Our target is the bacterial acyl carrier protein: MDRSKLLEQVVDVIADTLSVKKEAINEDTNLVDDIQVDSLDMVDLVLAIEQEFGIEIKDEDITPDIKTIKDVVELLEKYLKI

Our starting antibody Fv, numbered sequentially along each chain, is: VH: QVQLQESGPGLVKPSETLSLTCTVSGGSINNFRYRWGWIRQPPGKGLEWIGSIDLWGITYYNPSLKSRVTISVDTSKNQFSLKMNSMTAADTAVYYCARRERLRAPSSPGKLVTAIPYWGQGTLVTVSS VL: QSALTQPPSVSGAPGQRVAISCTGSSANIVGGIDFHWYQQLPRTAPKLLIYGNDERPSGVPDRFSGSQSGTSASLVITGLQPEDEADYFCQSGPDRDRRVVFGTGTKVTVL

Predicted structure:
């Protein structure tokens, strides 16, 4: 799977989970500043990503350094070994 | 097993600042899943939510108390704290620390709800001259 | 902060059924409504009893049940036992609400 396709899938999951339009989201979109994700949204998002990609994300990997969609994609590349 | 334990003075003079600390054991406070909060109960009365803090340092305060309250985290000690300024006799209460978290609702698959499954034992704070 | 309304007390004999109401106004209830219930035994901290209207945490007996209709919720205790003598608090608020709202509390007395 190339990174462009992974990004598209991540945007789909985030848009569906948070009820946000896909067209308003891109790689540089900030979760907190641009779409007002809070700590409860983050729990929902992690669970949706785990289900979509069949992975289990360690709690310690979810840190305040995860800010943008790009950061989410990079975290997923680690778990998908790509 | 996660446990929460309040510590701080049991007696505070009027107009002074209350400072309480909650020590978390059996789990890390530095976790995106949880909000760490404070609740109080005046003797013989009901429960009043004070506020909470999350991993990002975002605080969620009761609007009626917001001007007097600060909640903070010390991750190195696995603790979070409450400061409440300008204490009066009306602030005499048992103070609880607590962990708010999302829980699965098995009868409604995919549904999550937010409740308070973990509470400290409580500490009585008396405001008296 | 406004509270959810509960009766101040209810009572019943051992083995009987008691019900506790929890009623909010639209001003006290925001968004998707889920009610939680806490049991507070004398001189102890509250304990989560029912969450998400009708879910029992592990270790809570099935004689405790909850329900919700509109802006109101109900906690029912069947087969009332002496150890059920406690204060009971409902709690509401949507997950994203910055406010947590507790009920006024109900003392259950076992006769």
């Amino acid at each position: 799977m190339d990174r462009s396709k992974l990004l598209e899938q991540v945007v789909d999951v985030i848009a569906d989970t948070l009820s946000v339009k896909k067209e308003a989201i891109n790689e540089d979109t900030n979760l907190v500043d641009d779409i007002q994700v809070d700590s409860l949204d983050m729990v929902d998002l992690v669970l949706a990503i785990e289900q979509e990609f069949g992975i289990e994300i360690k709690d310690e990997d979810i840190t305040p350094d995860i800010k943008t969609i790009k950061d989410v994609v990079e975290l997923l590349e680690k778990y998908l070994k790509i | 097993q996660v446990q929460l334990q309040e510590s701080g003075p049991g007696l505070v003079k009027p107009s002074e600042t209350l400072s309480l600390t909650c020590t978390v054991s059996g789990g890390s406070i530095n976790n995106f899943r949880y909000r760490w909060g404070w609740i109080r109960q005046p003797p013989g009365k009901g429960l009043e939510w004070i506020g909470s803090i999350d991993l990002w340092g975002i605080t969620y305060y009761n609007p009626s108390l917001k001007s007097r309250v600060t909640i903070s985290v010390d991750t190195s000690k696995n603790q979070f704290s409450l400061k409440m300024n300008s204490m009066t006799a009306a602030d005499t209460a048992v103070y609880y620390c607590a962990r708010r978290e999302r829980l699965r609702a098995p009868s409604s698959p995919g549904k999550l709800v937010t409740a308070i499954p973990y509470w400290g034992q409580g500490t009585l704070v008396t405001v008296s001259s | 902060q406004s509270a959810l309304t509960q009766p101040p007390s209810v009572s019943g004999a051992p083995g009987q059924r008691v019900a506790i109401s929890c009623t909010g106004s639209s001003a006290n209830i925001v968004g998707g409504i889920d009610f939680h219930w806490y049991q507070q035994l004398p001189r102890t901290a509250p304990k989560l009893l029912i969450y998400g209207n009708d879910e029992r945490p592990s270790g809570v007996p099935d004689r405790f049940s909850g329900s919700q209709s509109g802006t109101s919720a109900s906690l029912v205790i069947t087969g009332l036992q002496p150890e059920d003598e406690a204060d009971y608090f409902c709690q509401s608020g949507p997950d994203r609400d910055r406010r947590v709202v507790f009920g006024t509390g109900t003392k259950v007395t076992v006769l």

The structures and outcomes that follow are computed by a structural model, so they are plausible predictions that no measurement has verified.

## Round 1: VH 54

In simulations of the complex, the VH aspartate 54 to asparagine variant is predicted to bind far less favorably than the starting design. Asp54, in CDR-H2, rests against the target's Ser39. Asparagine keeps the shape but drops the charge, and the model can no longer place the antibody reliably. That suggests the carboxylate itself matters.

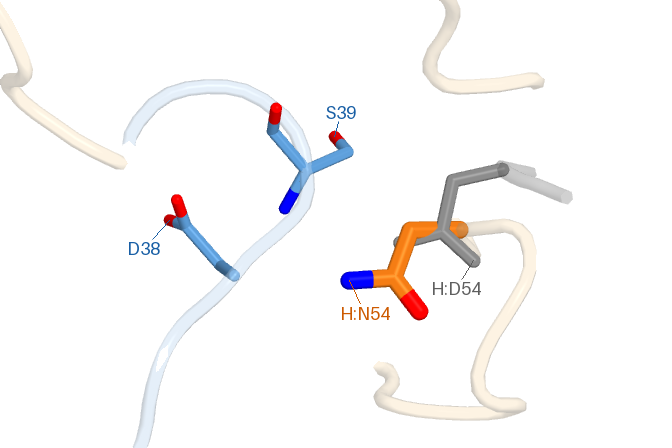
VH aspartate 54 to asparagine beside the target's Asp38 and Ser39, with the old side chain gray, the new one orange and target residues blue. These views use one predicted model apiece and draw its polar contacts as dashes; the description keeps to bonds found in a majority of the models.

## Round 2: VH 32, 54 and 56

Here's what VH phenylalanine 32 to tryptophan, aspartate 54 to tyrosine and tryptophan 56 to leucine do together: they sharply lower predicted affinity. Phe32, in CDR-H1, covers the target's Met42, Val43, Val46, Asp59 and Ile62, while Trp56 lies over Ser39, Met42, Ile62 and Pro64. No dependable complex emerges, and losing Asp54 could alone account for that.

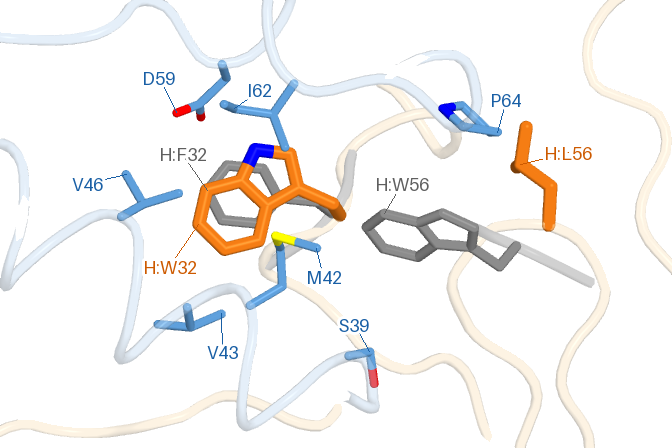
VH phenylalanine 32 to tryptophan and tryptophan 56 to leucine, overlaid on the earlier pose near the target's Met42, Ile62 and Pro64.

## Round 3: VH 55, 60 and 100

With VH leucine 55 to methionine, tyrosine 60 to arginine and arginine 100 to leucine, one would expect tighter binding than the starting design offers. Leu55 touches the target's Pro64, and the longer methionine reaches Thr63 too. Tyr60 only grazes Asp38 and Ser39, whereas arginine forms a salt bridge with Asp38. Position 100 makes no lasting contact either way.

Meanwhile, in CDR-L3, VL Arg96 releases the target's Asp38, and VL Arg98 engages Asp38, Leu40 and Asp41. Positive charge plausibly suits this acidic patch, though we cannot apportion credit. All three mutations carry forward as the current lead.

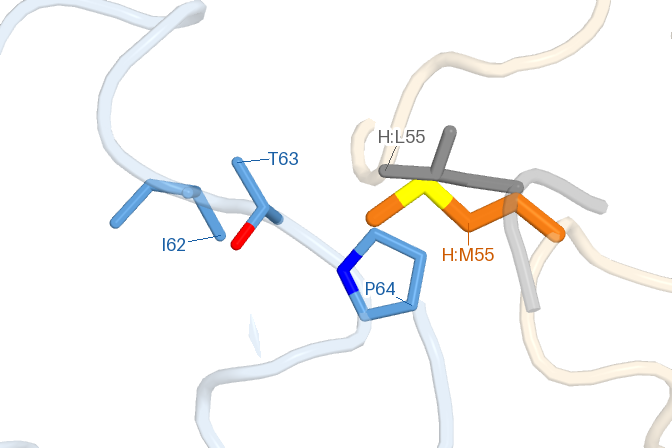
VH leucine 55 to methionine beside the target's Ile62, Thr63 and Pro64.

## Round 4: VL 98

As far as predicted binding goes, VL arginine 98 to leucine is detrimental. Leucine touches the target's Asp38 and Leu40 but cannot replace the salt bridges to Asp38 and Asp41. VH Arg35 also loses Asp38 and Leu40, and VH Trp56 loses Pro64. Nonpolar contact seems a poor substitute for charge here, so we keep arginine.

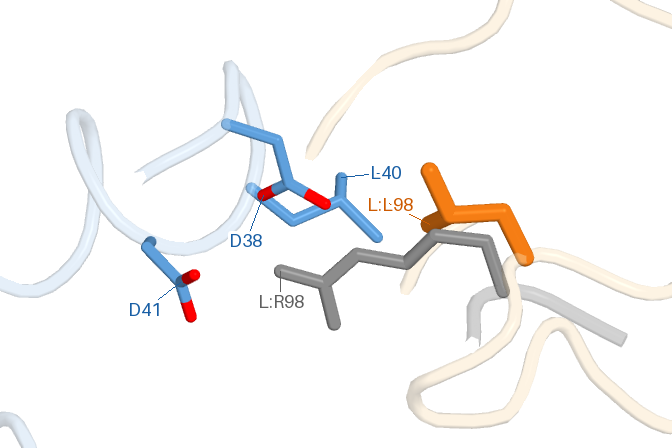
VL arginine 98 to leucine among the target's Asp38, Leu40 and Asp41.

## Round 5: VH 32 and 102

The variant with VH phenylalanine 32 to serine and arginine 102 to glycine shows much poorer computed binding than the current lead. Serine removes the ring from the hydrophobic patch. Glycine removes a CDR-H3 side chain that lies along the target's Leu40 and Val43 and pairs with Asp44. The docking becomes uncertain, and either loss could be responsible.

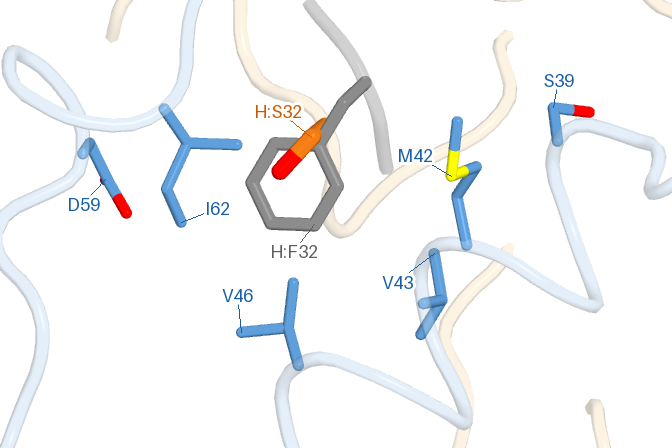
VH phenylalanine 32 to serine near the target's Met42, Val43, Val46 and Ile62.

## Round 6: VH 102 and 114

The binder bearing VH arginine 102 to lysine and threonine 114 to alanine is predicted to stick better than the current lead. Lysine preserves the contacts with the target's Leu40 and Val43 and the salt bridge to Asp44, now also nestling against that aspartate. Thr114 leans on Leu40, which alanine scarcely reaches. VL Arg98 trades Leu40 for a hydrogen bond to the backbone of Gln36. Smaller side chains may let the loops settle more comfortably, and both mutations join the current lead.

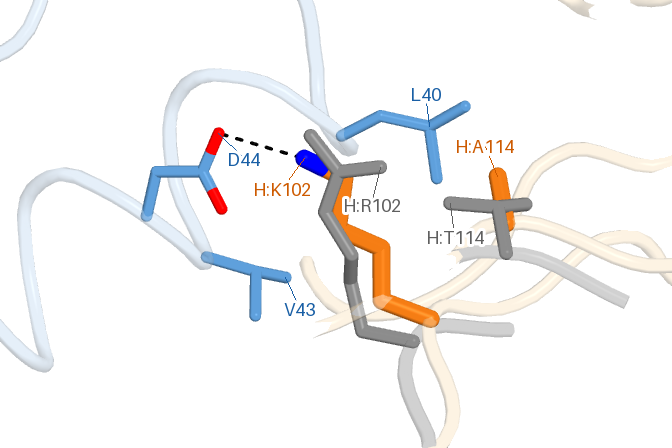
VH arginine 102 to lysine and threonine 114 to alanine around the target's Leu40, Val43 and Asp44.

## Round 7: VH 58

In simulations, the VH isoleucine 58 to valine variant is predicted to bind more favorably than the current lead. Isoleucine touches the target's Val32 and Asp38, and valine retains only Asp38. However, nearby VH Trp56 now reaches the target's Lys67. Trimming one carbon may give the tryptophan room to seat itself. Val58 carries forward.

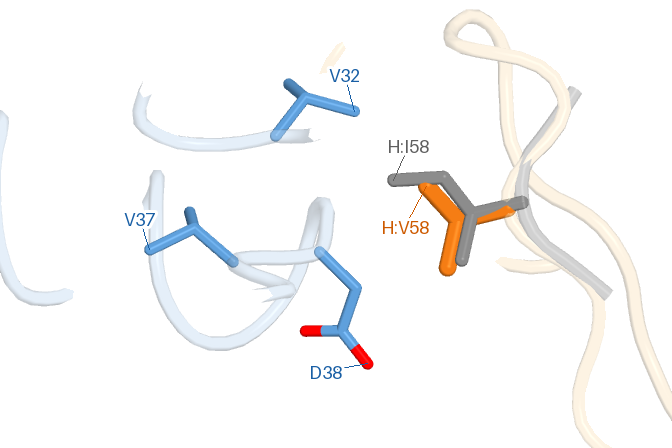
VH isoleucine 58 to valine beside the target's Val32, Val37 and Asp38.

## Round 8: VH 32, 33 and 112

Here's what VH phenylalanine 32 to isoleucine, arginine 33 to tyrosine and leucine 112 to phenylalanine do: they greatly reduce predicted affinity. Of the patch under Phe32, isoleucine keeps only the target's Ile62. Tyr33 touches Met42 and Val43 but forfeits the arginine's salt bridge to Asp59. Position 112 meets Leu47 either way. VH Met55 and Trp56 also slip off Ile62, so the CDR-H1 mutations are the likelier cause.

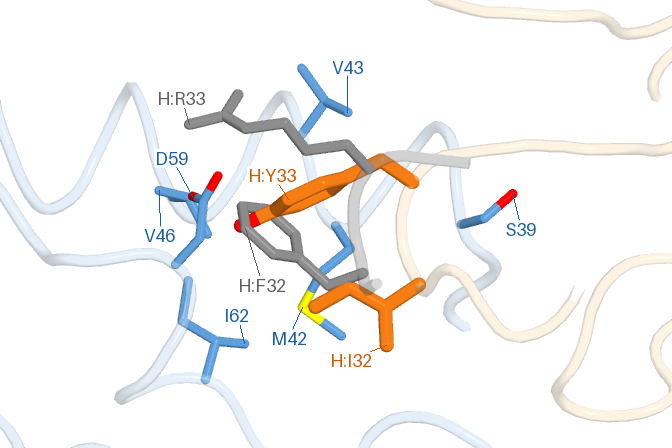
VH arginine 33 to tyrosine and phenylalanine 32 to isoleucine near the target's Met42, Val43, Asp59 and Ile62.

## Round 9: VH 101

One would expect the VH glutamate 101 to leucine variant to bind about as tightly as the current lead. Both side chains merely brush the target's Leu40. Removing a negative charge might seem helpful against an acidic protein, but this position is probably too peripheral. Glu101 stays.

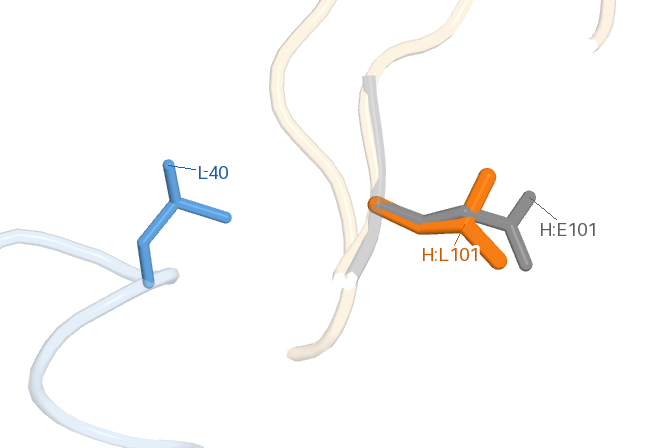
VH glutamate 101 to leucine near the target's Leu40.

## Round 10: VH 54

For predicted binding, VH aspartate 54 to histidine is strongly detrimental. In the current lead, Asp54 hydrogen-bonds to the backbone of the target's Ser39, at the start of a helix, where exposed amide groups typically welcome a carboxylate. Histidine instead meets Leu40 and Val43, and the whole antibody shifts. VH Phe32 leaves Met42, and VH Arg33 turns toward the target's Glu50. The aspartate seems to hold the interface in register.

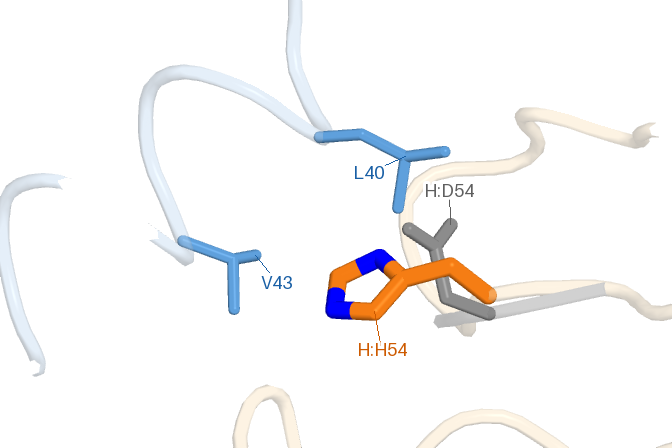
VH aspartate 54 to histidine by the target's Leu40 and Val43, with the old binder overlaid on the new pose.

## Round 11: VH 32 and 54

The variant with VH phenylalanine 32 to aspartate and aspartate 54 to threonine shows far poorer modelled binding. No convincing arrangement emerges, so we can reason only from the old contacts. One mutation aims a negative charge at a greasy patch bordered by the target's Asp59, and the other takes the carboxylate away from Ser39.

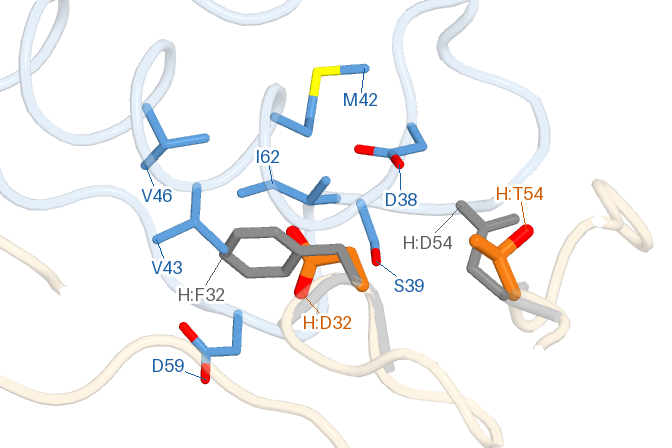
VH phenylalanine 32 to aspartate and aspartate 54 to threonine, overlaid on the earlier pose near the target's Ser39, Met42 and Asp59.

## Round 12: VH 34 and 54

The binder bearing VH tyrosine 34 to asparagine and aspartate 54 to threonine is predicted to stick much worse than the current lead. Position 34 bonds to the target's Ser39 through its own backbone, and that survives. Thr54 still touches Ser39 but loses the hydrogen bond. VH Trp56 lets go of Lys67 and of its bond to the Pro64 backbone. This points toward position 54, although Asn34 may contribute.

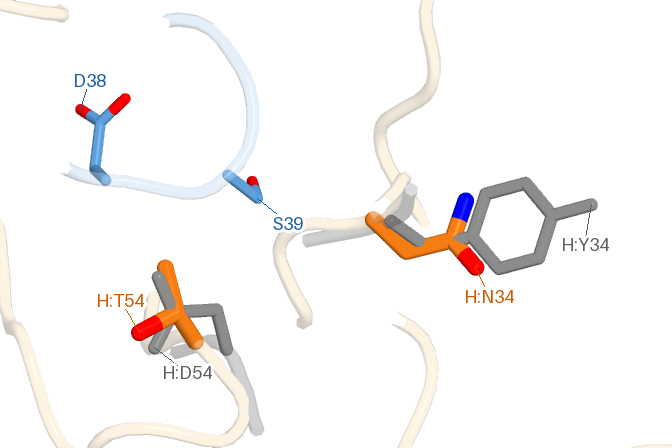
VH aspartate 54 to threonine and tyrosine 34 to asparagine beside the target's Asp38 and Ser39.

## Round 13: VH 54

Simulated again, now in the current lead, the VH aspartate 54 to asparagine variant is predicted to bind far less favorably. This time we can inspect the complex. Asparagine, which can donate hydrogen bonds, abandons the target's Ser39 backbone for Asp38, and VH Trp56 loses Ser39, Ile62 and Lys67. A seemingly conservative mutation appears to unseat the neighboring loop.

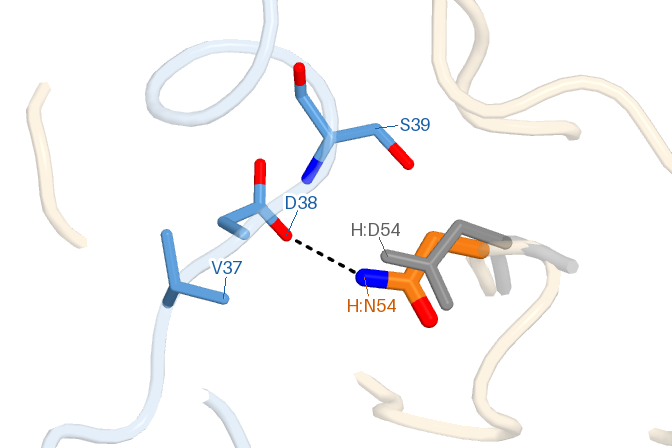
VH aspartate 54 to asparagine beside the target's Val37, Asp38 and Ser39.

## Round 14: VH 32, 35 and 60

Here's what VH phenylalanine 32 to isoleucine, arginine 35 to serine and arginine 60 to phenylalanine do: they cut computed affinity steeply. Ile32 keeps the target's Met42 and Ile62 and bonds to Ser39 through its backbone, but gives up Val43, Val46 and Asp59. Both arginines' salt bridges to Asp38 vanish, as does Arg60's bond to the Gln36 backbone. Ser35 hardly reaches the target, and Phe60 simply leans on Asp38. Lost packing and lost charge probably both count.

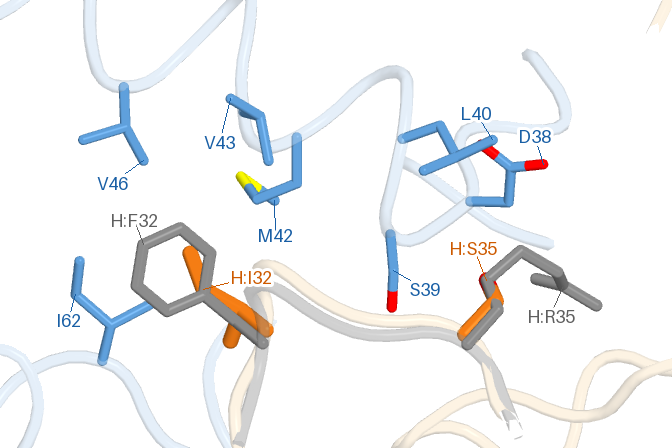
VH phenylalanine 32 to isoleucine and arginine 35 to serine near the target's Asp38, Leu40, Met42 and Ile62.

## Round 15: VH 56, VH 60 and VL 98

With VH tryptophan 56 to tyrosine, VH arginine 60 to leucine and VL arginine 98 to tyrosine, one would expect much weaker binding. Trp56 stretches from the target's Val32 to Lys67 and hydrogen-bonds to the backbone at Pro64 and Ile66. The smaller tyrosine loses those bonds, along with Ile62, Pro64 and Lys67. Leu60 has almost no contact, and VL Tyr98 offers Asp38 a hydrogen bond in place of salt bridges to Asp38 and Asp41. We cannot separate these effects.

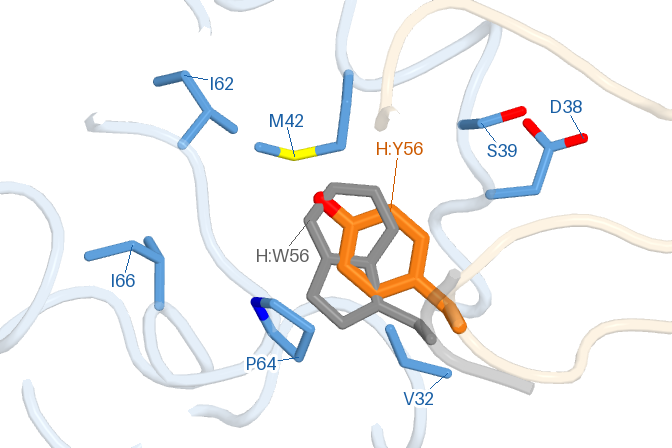
VH tryptophan 56 to tyrosine among the target's Val32, Met42, Ile62, Pro64 and Ile66.

## Round 16: VH 35

As far as predicted binding goes, VH arginine 35 to lysine is roughly neutral. Lysine keeps the salt bridge to the target's Asp38 and the contact with Leu40. VL Arg98 loses its bridge to Asp38, while VH Asp54 and Arg60 gain contact there. Either long, positive side chain seems to serve, and Arg35 stays.

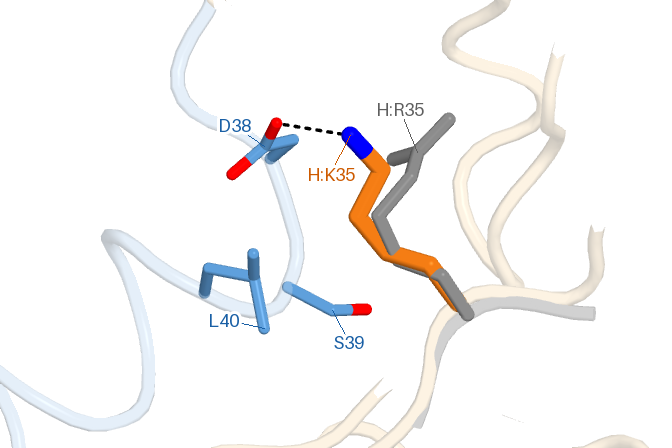
VH arginine 35 to lysine beside the target's Asp38, Ser39 and Leu40.

## Round 17: VH 32 and 54

The variant with VH phenylalanine 32 to methionine and aspartate 54 to tyrosine shows much poorer predicted binding. Methionine is hydrophobic but lacks the flat ring, and bulky tyrosine is unlikely to reproduce the aspartate's grip on the target's Ser39. The model settles on no trustworthy complex, so methionine's own effect remains unknown.

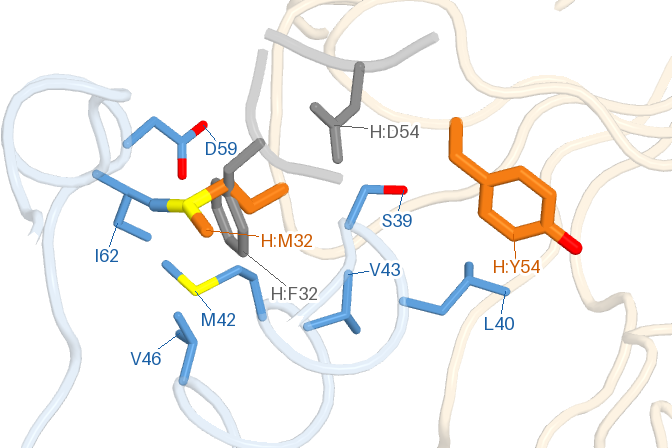
VH phenylalanine 32 to methionine and aspartate 54 to tyrosine near the target's Ser39, Met42, Val43 and Ile62.

## Round 18: VH 30 and 114

The binder bearing VH asparagine 30 to tryptophan and alanine 114 to tyrosine is expected to stick far worse than the current lead. Both rings turn glancing contacts into real ones, Trp30 with the target's Pro64 and Tyr114 with Leu40. Yet VH Tyr34 loses its backbone bond to Ser39, and VH Trp56 loses Lys67 and its bond to Pro64. Bulk at the rim may pry the center loose.

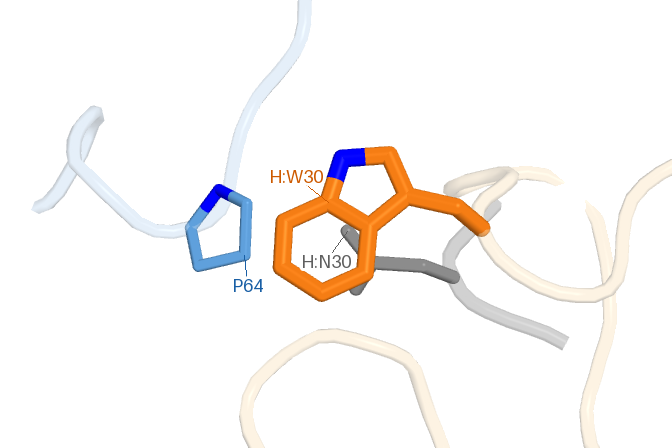
VH asparagine 30 to tryptophan beside the target's Pro64.

## What the target wants

The best design overall comes from round 7, with predicted binding far better than the start and a confidently modelled interface. It carries VH Met55, Val58, Arg60, Leu100, Lys102 and Ala114: VH: QVQLQESGPGLVKPSETLSLTCTVSGGSINNFRYRWGWIRQPPGKGLEWIGSIDMWGVTRYNPSLKSRVTISVDTSKNQFSLKMNSMTAADTAVYYCARLEKLRAPSSPGKLVAAIPYWGQGTLVTVSS VL: QSALTQPPSVSGAPGQRVAISCTGSSANIVGGIDFHWYQQLPRTAPKLLIYGNDERPSGVPDRFSGSQSGTSASLVITGLQPEDEADYFCQSGPDRDRRVVFGTGTKVTVL

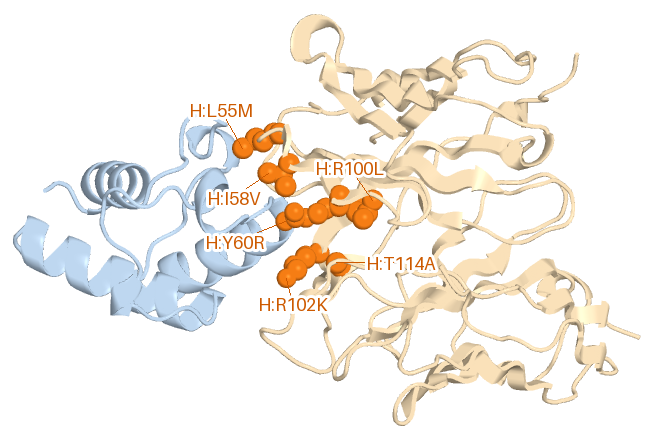
The final complex, with the target pale blue, the binder pale orange and side chains that differ from the start as orange spheres.

The predictions most clearly favor aspartate at VH 54, against the target's Ser39. Even asparagine fails to stand in for it.

Around it, they favor long, positive side chains facing the target's aspartates: arginine or lysine at VH 35 and arginine at VH 60 for Asp38, VL Arg98 for Asp38 and Asp41, VH Lys102 for Asp44, and VH Arg33 for Asp59. Of these, only VH 35 and VL 98 are tested alone.

For the hydrophobic surface around the target's Met42, Val43, Ile62 and Pro64, they favor VH Phe32 and Trp56, flanked by Met55 and a compact Val58. The case for the aromatics rests on their broad contacts and on combined mutations.

The model suggests we avoid replacing Asp54, neutralizing the salt bridges, shrinking the central rings, or adding bulk at VH 30 and 114 together. New contacts at the edge appear to be worth little if the center loosens.